# Nanobody variants against the copper chaperone PCu(A)C

Target, PCu(A)C from Actinomycetes: MQFRHALIAAAAALSLAACGTASAPAAAPGASSSPRPSGPALSITDPWVKTAAKGMSAAFGTLTNTSGQDITVLSASTPVSPMVELHETVEDGGKSVMRAKDGGFVVPAGGTLELKPGGNHIMLMGLKEPVLPGAEVSFSLALAGGGTMEFTAVGKDFAGANETYQPGHGG

Starting nanobody, numbered sequentially along the chain: EVQLVESGGGLVQPGRSLTLSCAASGSGFELAYMGWYRQAPGKQRELVAAIFGRYKEYADSVKGRFTISRDNAKNSIYLQMNSLRPEDTALYYCARSDFPFAPKIYWGQGTQVTVSS

Co-folded model of the target and the binder:
């Protein structure tokens, strides 16, 4: 009768536990991860959209990443605009210039990324409707790894725009 | 320093066409916010057309008649003006901002367009 071999099989299960599960320290890399925060790892503080009657506008705010990993925002969308781009401002030839942010926005682990006039921002082009003061504008951010982050921004006037100019004022 | 030089203005009859050109100097032209503005006597300066990357925008009064374009190799923008009307008579300015909503706008000296019989 092979019940001795069944005991040997149980010992093999113990030796499996001794060999494979003794690599439970290898599972410790997963166990070294903290409990996930009770909210989304990416959030936005003070989100707002410049008011505009038509054409172009931009969205701003501060992105915060509470996770232990960098979060990449690949793209943004909103019902109010058919053309939305992630832009950065860089120095080129001693001069600030704007460009599409290749690879999206990276929000550092445990860090922030500020979206502000003259800096990083979400550009809205071809507005379908005006953005009025106090309007609530919905956004969806597509994240690397397949997730999304949704937020609502508030329409605000911004007096520093080039829409307010006089002859000879710009130089 | 950014410099903008307009050309191509003149006197034309109603219904005719005219092409304005603006040569820009300075780095970053390809992603600058560029535009044509106009100012008629006694009126405020108004946007006629703007271009930013592939995005184009027009004043309602010129849609379907005017076309803005850009040639990055020549650091130039153009305004093709078709079916000109007397109300298109104005001093036309080229304008540049380094990005939308930038606090500084660079202006050319202007080129006169007069549409008259």
């Amino acid at each position: 009768m092979q019940f001795r071999h069944a005991l040997i099989a149980a010992a093999a299960a113990l030796s499996l536990a001794a060999c494979g599960t003794a690599s439970a320290p290898a599972a410790a890399p997963g166990a070294s991860s903290s409990p996930r925060p009770s909210g989304p790892a990416l959030s936005i503080t003070d989100p707002w959209v410049k008011t505009a009657a038509k054409g172009m506008s931009a969205a701003f705010g501060t992105l915060t990443n509470t996770s232990g990993q960098d979060i990449t925002v690949l793209s943004a969308s909103t019902p109010v605009s058919p053309m939305v781009e992630l832009h950065e401002t860089v120095e080129d030839g001693g001069k600030s210039v704007m460009r599409a942010k290749d690879g999206g926005f990276v929000v550092p682990a445990g860090g922030t990324l500020e979206l502000k006039p003259g800096g990083n921002h979400i550009m809205l082009m071809g507005l379908k409707e005006p953005v009025l003061p106090g309007a609530e504008v919905s956004f969806s951010l597509a994240l690397a790894g397949g997730g999304t982050m949704e937020f609502t921004a508030v329409g605000k006037d911004f007096a520093g725009a080039n829409e307010t100019y006089q002859p000879g004022h710009g130089g | 320093e950014v410099q903008l030089v307009e050309s191509g203005g003149g006197l034309v009859q109603p219904g005719r066409s005219l092409t304005l050109s603006c040569a820009a100097s300075g780095s970053g032209f390809e992603l600058a916010y560029m535009g044509w503005y106009r100012q008629a006597p006694g009126k405020q300066r108004e946007l006629v057309a703007a271009i930013f990357g592939r995005y184009k925008e027009y004043a309602d009064s010129v849609k379907g008649r005017f076309t803005i374009s850009r040639d990055n190799a020549k650091n130039s923008i153009y305004l093709q003006m078709n079916s000109l009307r007397p109300e298109d008579t104005a001093l036309y300015y080229c304008a540049r901002s380094d990005f939308p909503f930038a606090p500084k706008i660079y202006w050319g000296q202007g080129t006169q367009v007069t549409v008259s019989s």

All structures and effects on binding described here were predicted by computation, not measured.

## CDR1 and CDR3

The first mutant changed binder glutamate 30 to serine, aspartate 98 to glutamate and alanine 102 to serine. Predicted affinity held level, and the starting design remained the template. Binder Asp98 had formed a salt bridge with target Lys95, whereas the longer Glu98 only grazed that strand. Position 30 had no lasting contact in either form, and position 102 just brushed target Asn162. A new backbone hydrogen bond between binder Phe101 and target Asn162 may have offset the lost bridge.

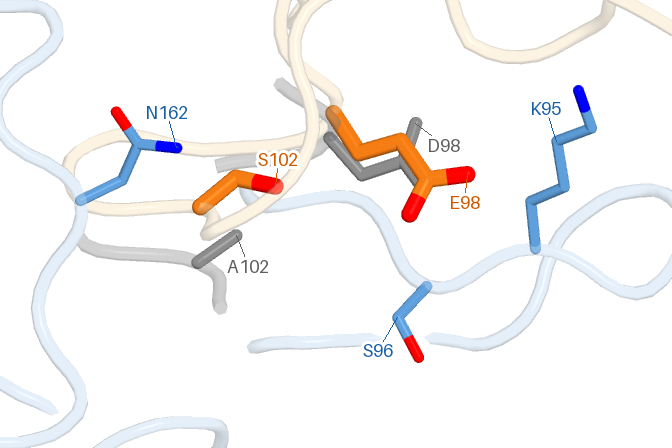
Aspartate 98 to glutamate and alanine 102 to serine, with old side chains gray, new ones orange, and target Lys95, Ser96 and Asn162 blue. Only one of the repeated predictions is pictured each time, with dashes for its possible hydrogen bonds; the text counts only contacts that most of the models share.

Swapping binder leucine 31 to tyrosine raised predicted affinity, and this mutant became the template. In CDR1, Leu31 had rested on target Met98 and Arg99. Tyr31 lay against target Val97 and Arg99, while binder Phe99 gained contact with target Ser96. A broad ring may cover this stretch of strand better than leucine does.

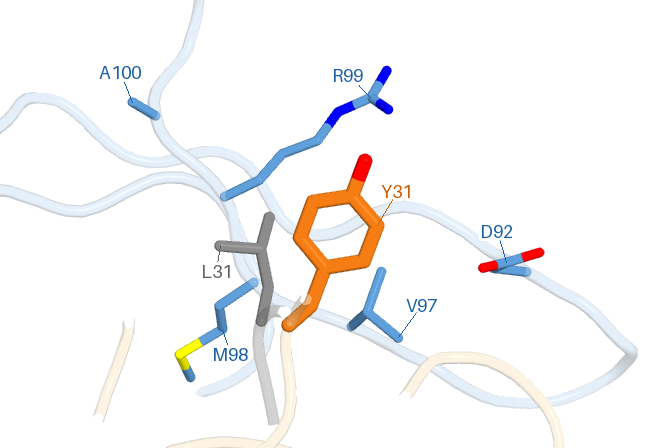
Leucine 31 to tyrosine, with target Val97, Met98 and Arg99.

Changing binder tyrosine 31 to leucine, serine 97 to isoleucine and phenylalanine 99 to glycine made predicted affinity fall steeply. The mutant could not be placed reliably on the target. It lacked the rings that had covered the target strand from Ser96 to Arg99, and glycine may have loosened CDR3, but no single swap could be blamed.

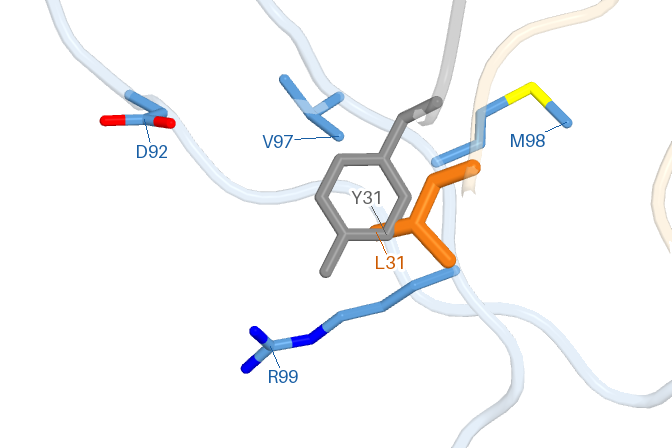
Tyrosine 31 to leucine, with target Val97, Met98 and Arg99.

## Around the target's methionines

With binder proline 100 changed to leucine, predicted affinity fell sharply. Pro100 had nestled among target Met56, Met98 and Met123. The nanobody shifted, leaving Leu100 against target Ala58, Met98 and His121. Binder Phe99 came away from target Ser96 and Met98, and binder Phe101 from target Lys50. Proline's compact, rigid ring probably held its CDR3 neighbors in position.

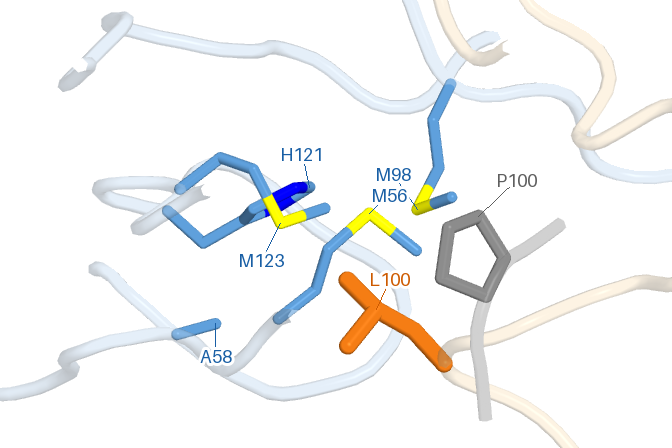
Proline 100 to leucine, with target Met56, Ala58, Met98, His121 and Met123.

Binder phenylalanine 99 to glutamate lowered predicted affinity. Glu99 still reached target Ser96 but gave up target Met98, and binder Phe101 traded target Met56 for Ala58. A carboxylate was presumably a poor partner for the nonpolar methionine side chain.

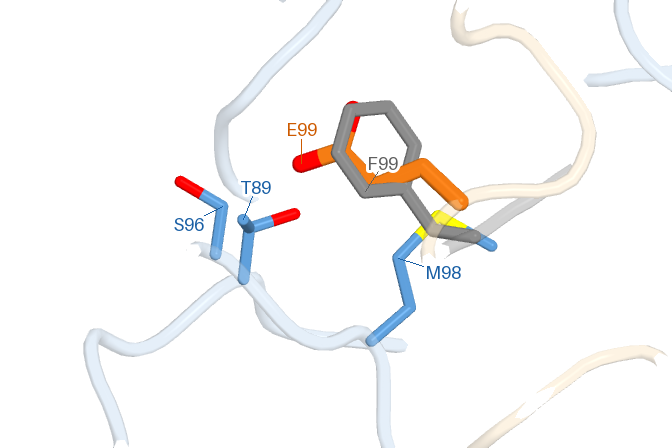
Phenylalanine 99 to glutamate, with target Thr89, Ser96 and Met98.

In CDR2, the swap of phenylalanine 52 to tyrosine left predicted affinity essentially unchanged and was not kept. Both rings lay against target Met56, His87 and Met125, suggesting that the ring did the work and the hydroxyl added little.

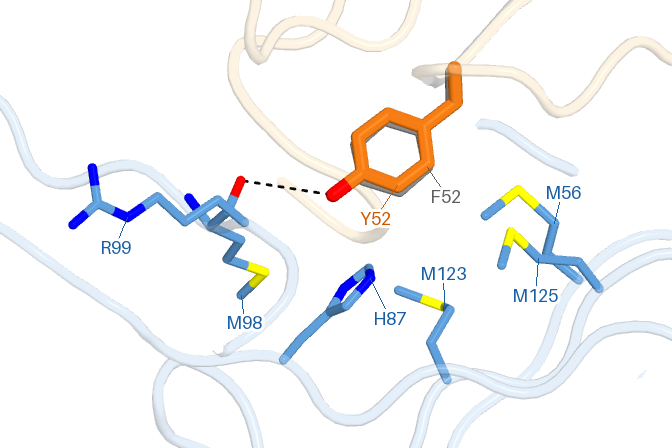
Phenylalanine 52 to tyrosine, with target Met56, His87 and Met125.

## CDR1 and its surroundings

The next mutant combined binder tyrosine 31 to tryptophan, tyrosine 33 to leucine and serine 97 to leucine. Predicted affinity neither rose nor fell appreciably, so the template stood. Trp31 kept the contacts with target Val97 and Arg99, Leu33 touched target Tyr165 as well as Met56, and Leu97 skimmed target Asn162 and Tyr165. Binder Glu57 gained a hydrogen bond to target Tyr165, while binder Pro100 left target Met56. Gains and losses may have cancelled.

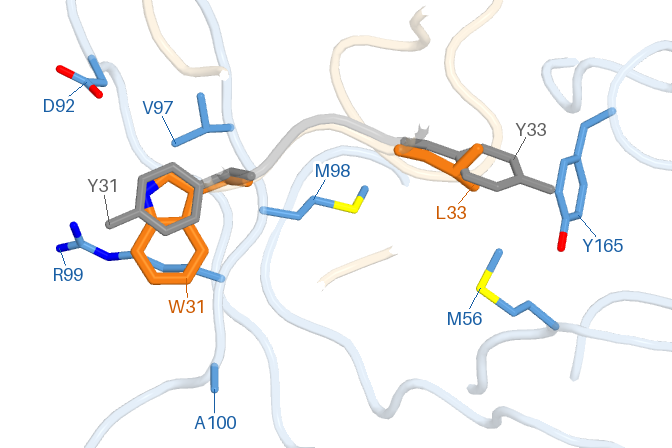
Tyrosine 31 to tryptophan and tyrosine 33 to leucine, with target Met56, Val97, Arg99 and Tyr165.

After binder serine 27 was swapped to glycine, predicted affinity stayed about the same, and serine was retained. Ser27 had lain at the fringe of target Asp92, Gly93 and Lys95, whereas the Gly27 backbone hydrogen-bonded to Lys95. Binder Tyr37 and Ile105 also met target Thr164, and the backbone of binder Pro103 hydrogen-bonded to target Asn162. These added contacts brought no evident benefit.

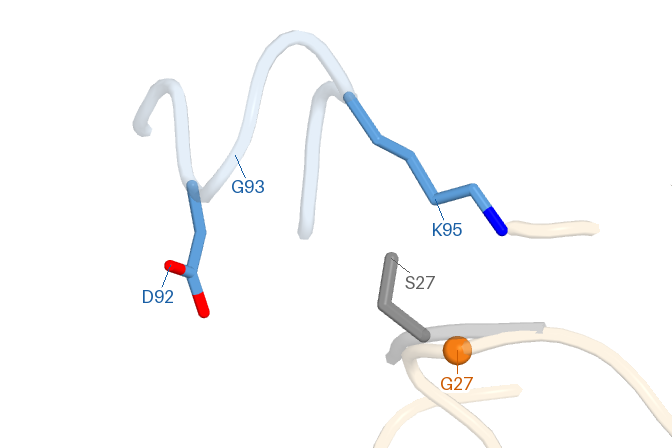
Serine 27 to glycine, with target Asp92, Gly93 and Lys95.

Binder tyrosine 33 to phenylalanine caused predicted affinity to fall. Phe33 kept target Met56 and added Met123 and Tyr165, but the nanobody moved. Although CDR3 made some new contacts, binder Arg54 lost its salt bridge with target Glu85, and binder Pro100 parted from target Met56. The rearrangement may have mattered more than the missing hydroxyl itself, since leucine had been tolerated here alongside other swaps.

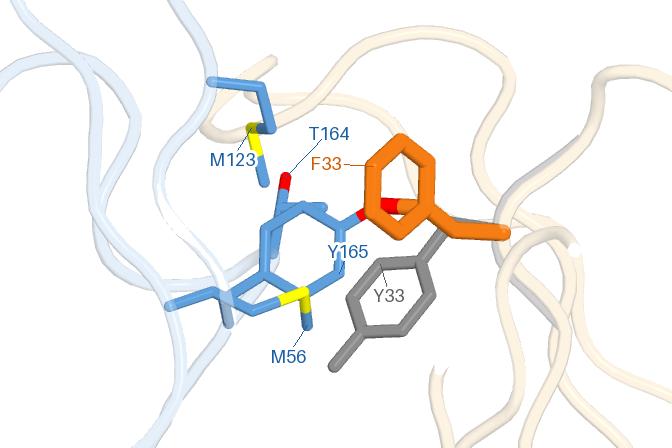
Tyrosine 33 to phenylalanine, with target Met56, Met123 and Tyr165.

## CDR3 and CDR2

Together, binder tyrosine 55 to valine, aspartate 98 to asparagine and phenylalanine 101 to isoleucine produced a large fall in predicted affinity. No dependable binding arrangement emerged. In the template, Tyr55 had covered target Gly55, Met56, Met125 and Gly126, Asp98 had paired with target Lys95, and Phe101 had pressed against target Lys50, Met56, Ser57 and Met123. Removing the rings and the charge at once probably cost too much of the interface, though their separate shares were unresolved.

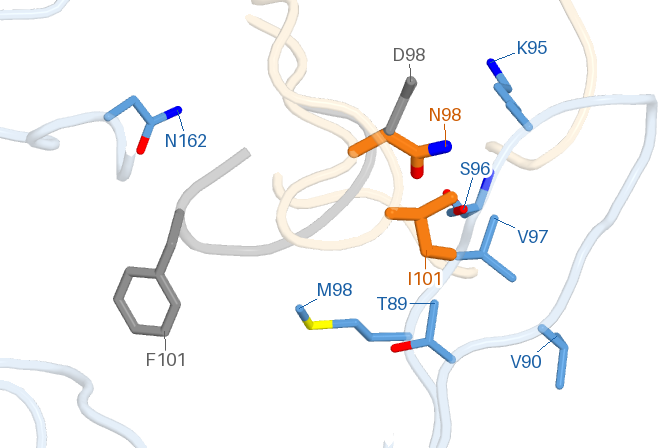
Phenylalanine 101 to isoleucine and aspartate 98 to asparagine, laid onto the template's pose, with target Lys95, Ser96, Val97 and Met98.

When binder proline 103 was changed to aspartate, predicted affinity fell far below the template's. Neither residue held a steady contact with the target, yet the nanobody settled differently. Binder Tyr31 slid from target Val97 to Met98, and binder Arg54 lost both target Met83 and the salt bridge with Glu85. The effect was likely indirect, through a less constrained loop or the added charge.

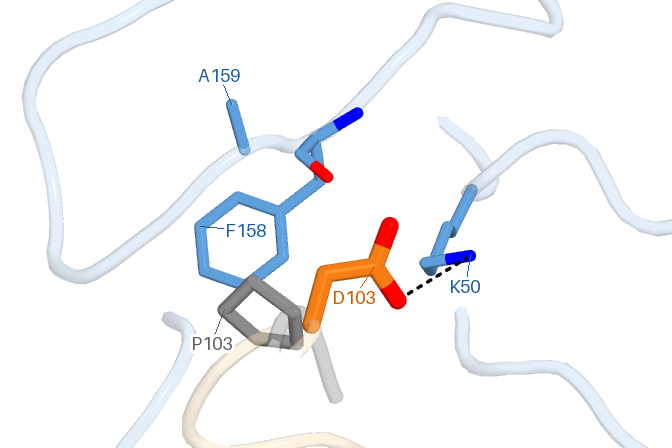
Proline 103 to aspartate, with the old binder laid onto the new pose beside target Lys50, Phe158 and Ala159.

The swap of binder alanine 102 to glutamine reduced predicted affinity. Again, neither side chain engaged the target consistently. In the shifted complex, binder Phe52 gained target Met123, but binder Tyr31 lost target Val97 and binder Phe101 lost target Met56. A longer side chain here may have disturbed the seating of CDR3.

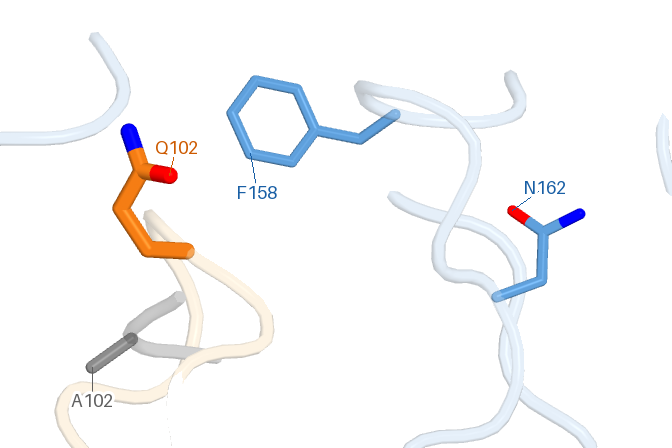
Alanine 102 to glutamine, with target Phe158 and Asn162.

With binder phenylalanine 99 changed to threonine, predicted affinity rose, giving a new template. Phe99 had touched target Ser96 and Met98, whereas Thr99 sat against target Val97 and Met98. As the nanobody repositioned, binder Phe101 reached target Ala58 and Met98, and binder Ile105 met target Tyr165. Unlike glutamate, the small, uncharged threonine preserved the methionine contact, and it may have made room for Phe101.

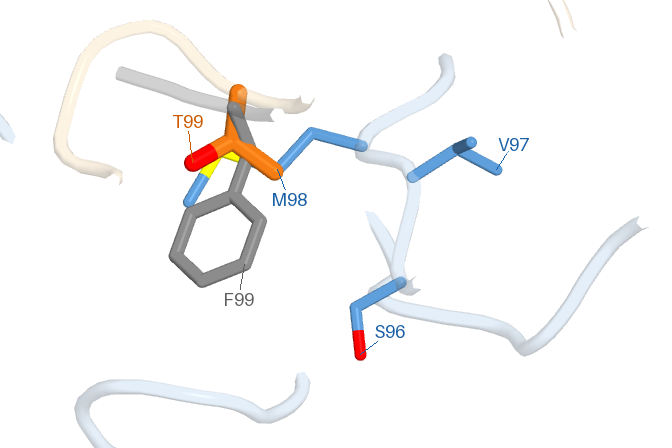
Phenylalanine 99 to threonine, with target Ser96, Val97 and Met98.

Another mutant carried binder lysine 56 to arginine, serine 97 to lysine and alanine 102 to serine. Predicted affinity rose, and all three swaps entered the template. None of the new side chains made a persistent target contact. The complex shifted so that binder Phe52 gained target Met56, while binder Tyr37, Tyr55 and Ile105 lost target Pro167, Met83 and Tyr165, respectively. The contacts did not explain the rise, and no swap could be credited alone.

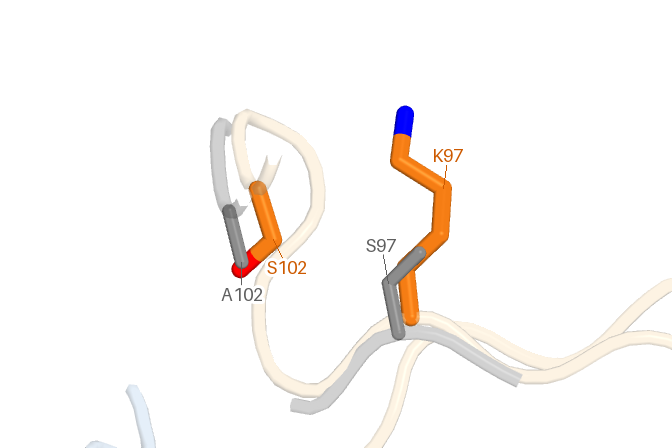
Serine 97 to lysine and alanine 102 to serine, with no target residue near enough to draw.

Returning binder threonine 99 to phenylalanine made predicted affinity fall, so threonine stayed. The ring kept target Met98 but once more touched Ser96 in place of Val97. Threonine was thus preferred in both backgrounds, perhaps because it fitted more closely against this strand.

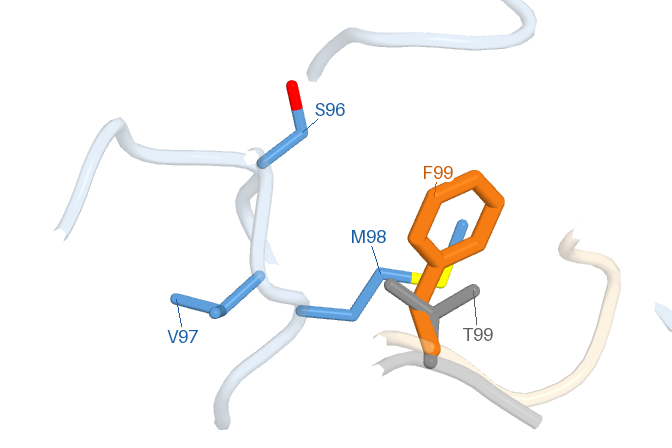
Threonine 99 to phenylalanine, with target Ser96, Val97 and Met98.

## The whole interface

The best design carried leucine 31 to tyrosine, lysine 56 to arginine, serine 97 to lysine, phenylalanine 99 to threonine and alanine 102 to serine. Its predicted affinity was far above that of the starting nanobody, and its interface was modelled with confidence.

Best design: EVQLVESGGGLVQPGRSLTLSCAASGSGFEYAYMGWYRQAPGKQRELVAAIFGRYREYADSVKGRFTISRDNAKNSIYLQMNSLRPEDTALYYCARKDTPFSPKIYWGQGTQVTVSS

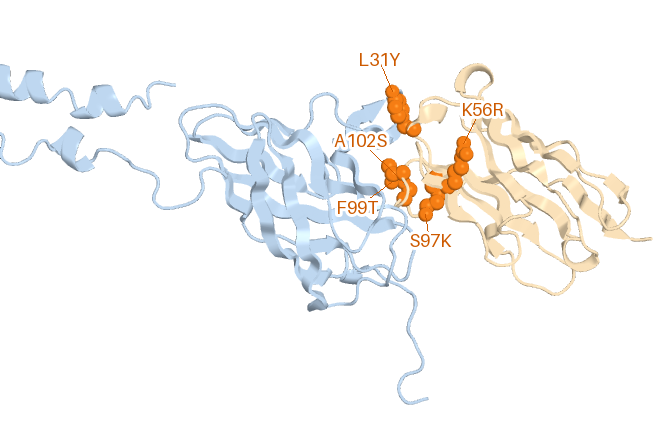
The whole final complex, with the target pale blue, the binder pale orange and side chains that differ from the start as orange spheres.

The predictions favored a binder that covered target Met56, Met98, Met123 and Met125 with rings, supplied here by binder Tyr33, Phe52, Tyr55, Pro100 and Phe101. Tyrosine served about equally well at position 52. Along target Val97 to Arg99, they favored an aromatic residue at binder position 31 and the small, uncharged threonine at 99. Complementary charges accompanied this packing, pairing binder Arg54 with target Glu85 and binder Asp98 with target Lys95. Hydrogen bonds joined binder Tyr106 to the same lysine and binder Ser27 to the backbone of target Asp92.

Within CDR3, the predictions also favored prolines at 100 and 103 and a small residue at 102, even where direct contact was absent. They disfavored acidic residues at binder positions 99 and 103, phenylalanine at 33, and combined swaps that stripped several aromatic side chains from the interface.